# Testing substitutions in a minibinder against a halobacterial output domain-containing protein

The target is a halobacterial output domain-containing protein.

Target sequence: MTPTTDGQFRVLDVRGETARLADCETHEPVDVTLDGDAVRPGYRVDAALAWEDGTARFETLDVVERTLLGYADGVTNLFEVALDVWEEAKREGLGVNARTTYDTDSEPNGAVYTFAEQPGERDVFADLRAGALPLEPLVDRLQEHADPPHEVFVLRPATHDFVLVYLVASKESVLANTVRDTYDLPRPSEPEP

Starting binder sequence: GNVDFKSDEEAREFILREIKKAEEKAKRMVGGVGPFIDWVLSRTRELIEEGKFNEALFLVRLL

Folding the sequences together gives this model.
Amino acid sequence: MTPTTDGQFRVLDVRGETARLADCETHEPVDVTLDGDAVRPGYRVDAALAWEDGTARFETLDVVERTLLGYADGVTNLFEVALDVWEEAKREGLGVNARTTYDTDSEPNGAVYTFAEQPGERDVFADLRAGALPLEPLVDRLQEHADPPHEVFVLRPATHDFVLVYLVASKESVLANTVRDTYDLPRPSEPEP
Amino acid sequence: GNVDFKSDEEAREFILREIKKAEEKAKRMVGGVGPFIDWVLSRTRELIEEGKFNEALFLVRLL
């Protein structure tokens, strides 16, 4: 009998025919070989994974949240809010800092996190993308006041020693479009529900 | 980088002090300790129990 793993997973990355998932409960990463499965980085799925020869595949797959996740390394045009949060982190000696963002009607529209990086230490950008550091707790915090789907961006500046995670509460919002235009991250096409 | 510890007890004591420093920093963050910070601290303690001291140290120093 083929062993299986059941649960909810966040799709962290899709490269060719492989998706990197994070278990939403344990935060453990797992790679799944895709066979016509239409997933995108950021999707939350309810799935059963079947294992054969050390390789996982989707036995069942139900996309339950169509949040999108994008990555850009070496960016050069940072939002003022990101720089403010980073400068505060440096002044206060904080490795991680965060701030809720607001629209022009003073309603929350997202959150900014800054993660300090130092030479010779943890590669935070790679670790978030690979699931060695969990993104899901940041999404959980956002969902305390915002309903999915969201658009989440992991950005590493070319000239600063931090990684920015910008969680935009509303998918396809003006803010999400602005982030994508700023960093040349076109929204991927998606399969119909 | 890596720190060479002379013993498991030395390593454990050193990393527990780093955890305490991180817990004090967390009090200065808006809204108190967040779920991400909770995960880091919990995982650091697990790594100590597994004897993975440099891995634990690298993790807690994130904060």

Every structure and binding outcome here comes from computer prediction, not from measurement.

## Round 1: Position 33

Changing V to E at position 33, in the binder's second helix, leaves computed binding about level. V33 only grazes target R141, and E33 finds no lasting partner, although its charge could complement an arginine. Elsewhere, some packing contacts form and others lapse. The starting design is retained.

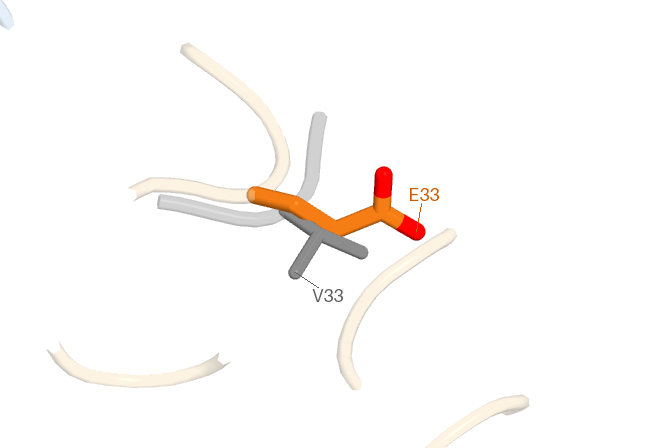
V to E at position 33, with the old side chain gray and the new one orange; target residues, otherwise blue, are too distant to appear. In every panel, a dashed line is a polar contact in that particular model; the text goes by what most predictions agree on, which may be fewer bonds.

## Round 2: Position 36

With F to V at position 36, also in the second helix, computed binding goes down sharply. The ring of F36 rests against target V96, F115, P134 and L138, a hydrophobic patch. The valine variant yields no reliable model of the complex, plausibly because its short side chain cannot cover that patch. F36 stays.

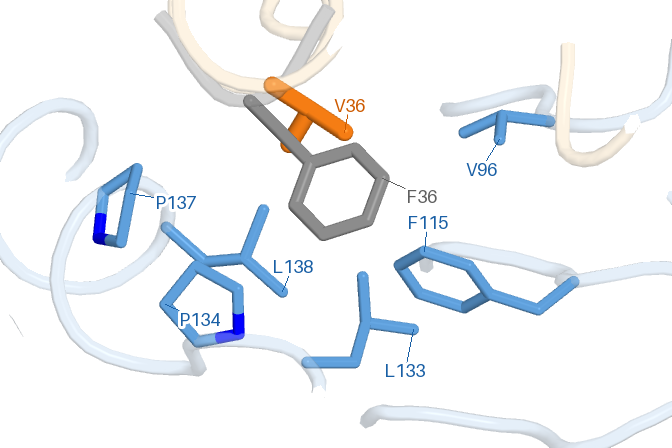
F to V at position 36, shown with target V96, F115, P134 and L138.

## Round 3: Position 36

The substitution F to M at position 36 underperforms in silico by a wide margin. Methionine is hydrophobic and longer than valine, yet this variant cannot be placed on the target with confidence either. Greasiness alone seems insufficient, and the patch may need a broad, rigid ring. The substitution is dropped.

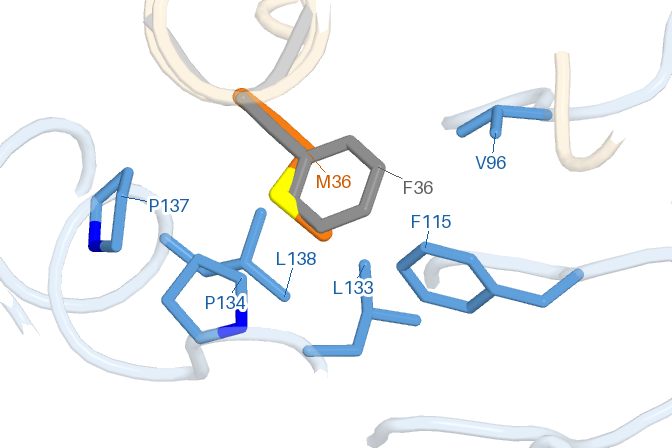
F to M at position 36, beside target V96, F115, P134 and L138.

## Round 4: Position 36

Computed binding holds roughly steady with F to W at position 36. Tryptophan keeps the partners of phenylalanine, reaches target P137 and donates a hydrogen bond to the backbone of target P134. Binder I37 and L62 also pick up contacts with target V96 and R122, respectively. This supports a preference for aromatic rings, but the extra contacts bring no clear advantage, so F36 remains.

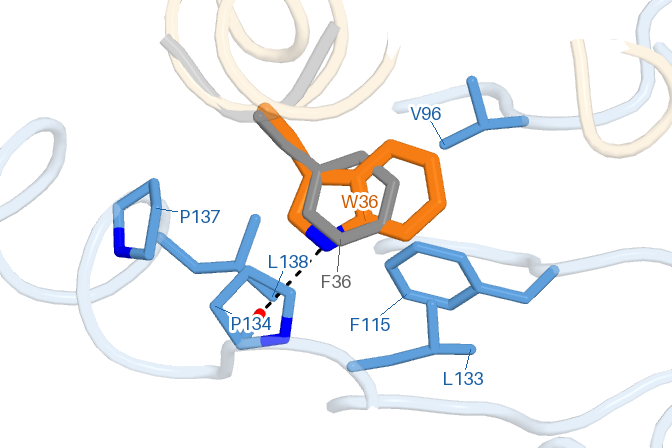
F to W at position 36, among target V96, F115, P134, P137 and L138.

## Round 5: Position 62

In the binder's third helix, L to T at position 62 performs about the same in silico as the starting design. Both side chains lie against target L133, suggesting that the methyl group of threonine supplies enough nonpolar surface here. With nothing gained, L62 is kept.

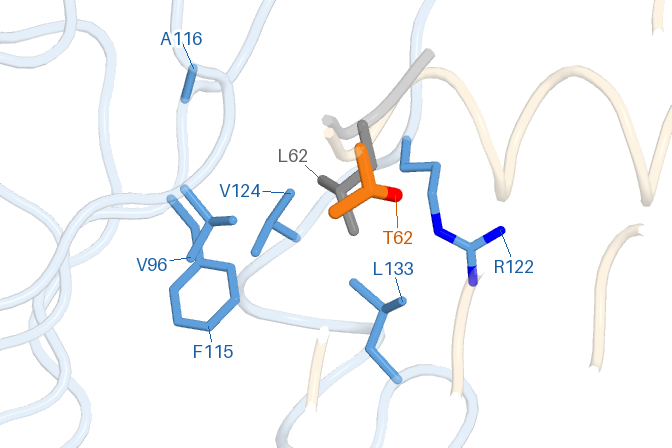
L to T at position 62, with nearby target residues including R122, V124 and L133.

## Round 6: Position 59

Computed binding goes up with L to T at position 59, in the third helix. Leucine merely brushes target R122 and L133, whereas threonine forms a hydrogen bond with R122. Binder F58 and L62 also settle against that arginine, and binder R61 makes a salt bridge with target E121, while binder P35 loses touch with target P137.

A small polar side chain probably suits this charged target loop better than leucine and lets the neighbouring residues engage it. The T59 variant becomes the best design so far.

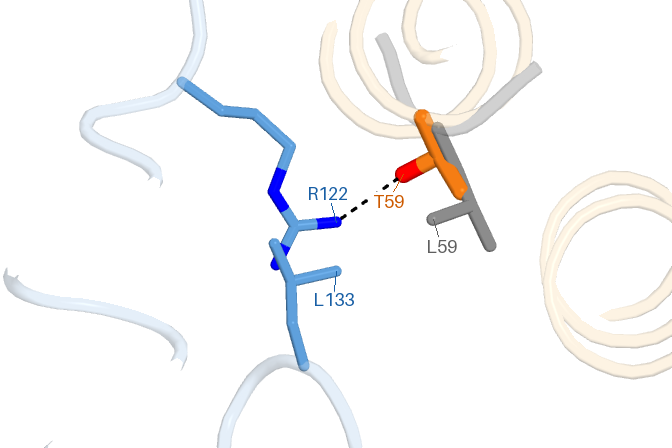
L to T at position 59, next to target R122 and L133.

## Round 7: Position 37

A variant with I to A at position 37, in the second helix, outperforms the best design so far in silico. Neither residue touches the target consistently, so the contacts do not explain the gain. Alanine favors helices and might help indirectly, but that is conjecture. A37 is carried forward with T59.

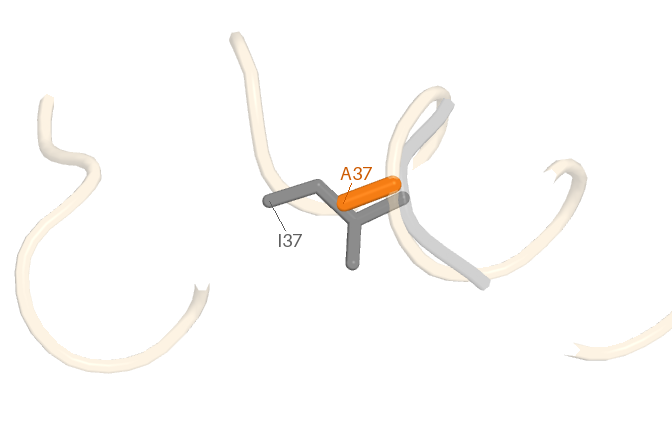
I to A at position 37, with no target residue near enough to draw.

## Round 8: Position 10

Substituting E to D at position 10 makes little difference to computed binding. This position in the first helix has no persistent target contact with either residue, and the shorter side chain preserves the negative charge. The design keeps E10.

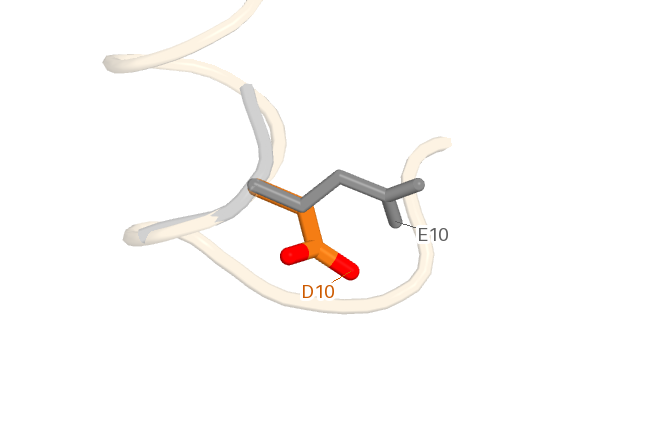
E to D at position 10, with no target residue in drawing range.

## Round 9: Position 62

After L to Q at position 62, computed binding goes down steeply. In the best design so far, L62 leans on target R122 and L133, while glutamine gives no dependable bound arrangement. Threonine is tolerated in round 5, albeit in an earlier design, so polarity alone may not be the trouble. A longer side chain ending in an amide may fit poorly beside the target's leucine. L62 stays.

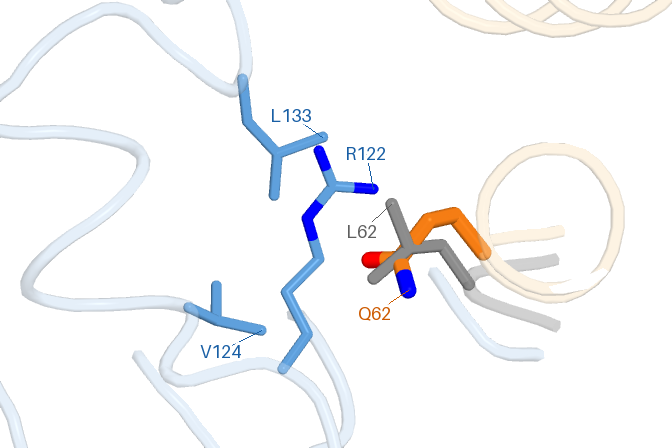
L to Q at position 62, alongside target R122, V124 and L133.

## Round 10: Position 63

At the binder's C terminus, L to F at position 63 underperforms heavily in silico. The backbone hydrogen bond to target G95 survives, and new contacts appear, including a backbone hydrogen bond between binder L62 and target V96. However, binder G32 loses its hydrogen bond to target Y113, and binder V33 parts from target V96 and N97. The bulkier ring may shift the binder at the expense of its second helix. L63 is retained.

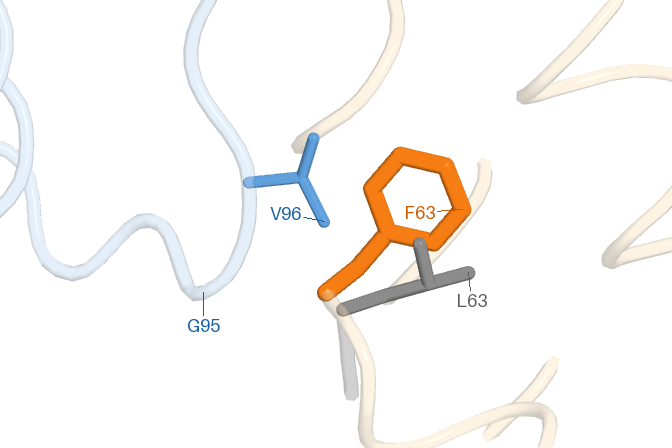
L to F at position 63, shown with target G95 and V96.

## Round 11: Position 36

Tried now alongside T59 and A37, F to M at position 36 again sends computed binding far down. F36 still covers target V96, F115, P134 and L138, and methionine again produces no trustworthy complex. The gains elsewhere apparently cannot make up for losing the ring, so F36 stays.

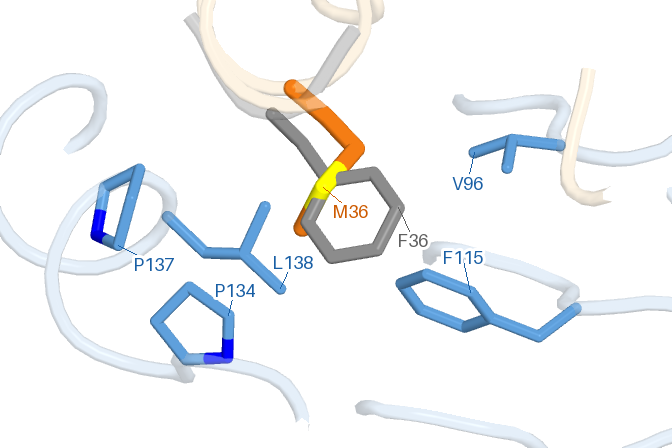
F to M at position 36, near target V96, F115, P134, P137 and L138.

## Round 12: Position 39

The variant with W to Y at position 39, in the second helix, greatly underperforms in silico. Tryptophan spans target H27, L133 and P134, while tyrosine holds on to H27 and P134 but loses L133. The smaller ring probably covers too little of this surface, so being aromatic is not enough. W39 is kept.

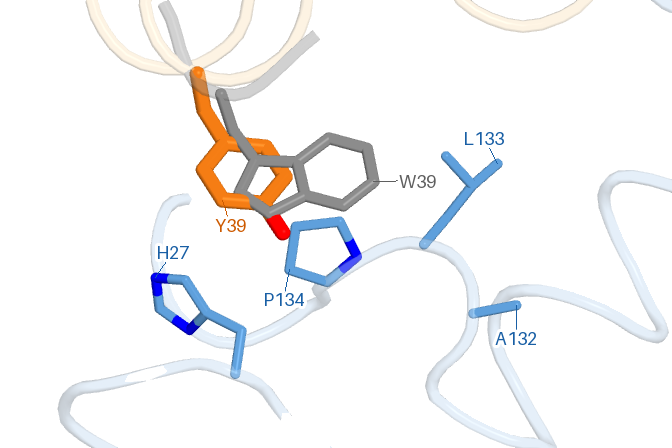
W to Y at position 39, with target H27, A132, L133 and P134.

## Round 13: Position 30

With V to P at position 30, in the loop joining the binder's first and second helices, computed binding goes up. Valine only skims target A98, whereas proline nestles against both N97 and A98, and binder V33 gives up its own contact with A98. Proline restricts the backbone, so it may steady the loop as well as fitting this target strand more closely. P30 joins A37 and T59 in the best design so far.

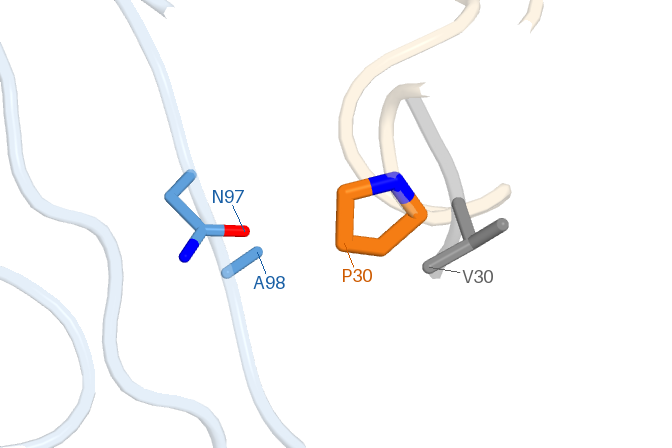
V to P at position 30, beside target N97 and A98.

## Round 14: Position 36

In the design carrying P30, F to W at position 36 leaves computed binding essentially unchanged. Tryptophan preserves the existing packing, extends it to target L133 and P137, and hydrogen-bonds to the backbone of target P134. As in round 4, phenylalanine seems already to supply what the patch needs, and it remains in place.

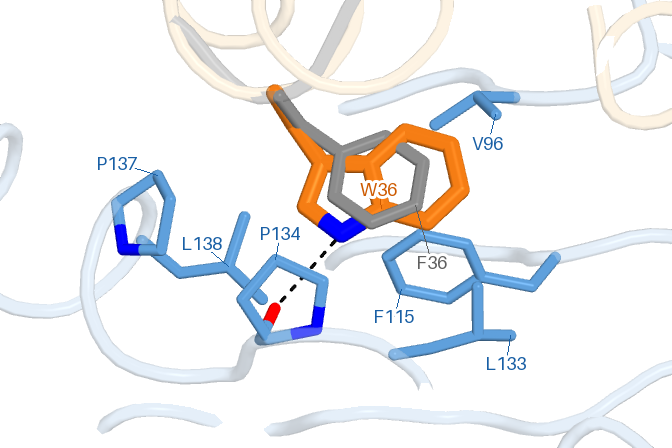
F to W at position 36, among target V96, F115, L133, P134, P137 and L138.

## Round 15: Position 33

Computed binding goes down a long way with V to M at position 33. In the best design so far, V33 sits against target V96, N97 and Y113. Methionine keeps V96 and Y113 but trades N97 for A98, a modest change that does not fully explain the loss.

A long, flexible side chain may fit poorly in this now closely packed spot. Glutamate is tolerated in round 1, but in that design the position hardly meets the target. V33 stays.

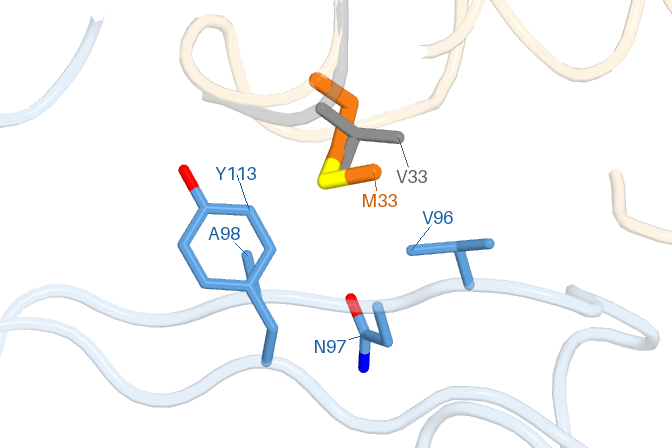
V to M at position 33, shown with target V96, N97, A98 and Y113.

## The best design and what the target wants

The best design overall comes from round 13. It combines V to P at position 30, I to A at position 37 and L to T at position 59. It far outperforms the starting design in silico, and its interface is predicted with confidence.

Final binder sequence: GNVDFKSDEEAREFILREIKKAEEKAKRMPGGVGPFADWVLSRTRELIEEGKFNEALFTVRLL

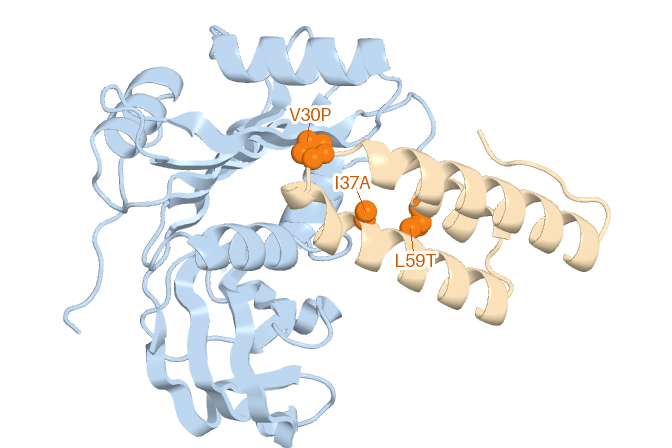
The whole final complex, with the target pale blue, the binder pale orange and the side chains that differ from the start as orange spheres.

The predictions favor large aromatic side chains on the binder's second helix. Position 36 takes F or W against the target's hydrophobic V96, F115, P134 and L138, and position 39 prefers W across target H27, L133 and P134. Nearby, they favor compact P30 and V33 against the target strand from V96 to A98, with the backbone of binder G32 bonded to target Y113. Alanine is preferred to isoleucine at position 37, despite making no lasting contact.

On the third helix, the predictions favor small, polar T59 facing target R122, flanked by binder F58 and L62, with binder R61 paired with target E121. Binder K25, R28, M29 and L63 hold the target stretch from E92 to G95, largely through hydrogen bonds to its backbone, though of these only L63 is varied.

For predicted binding, the residues to avoid are V or M at position 36, Y at 39, Q at 62, F at 63, and M at 33 once that position lies snugly against the target.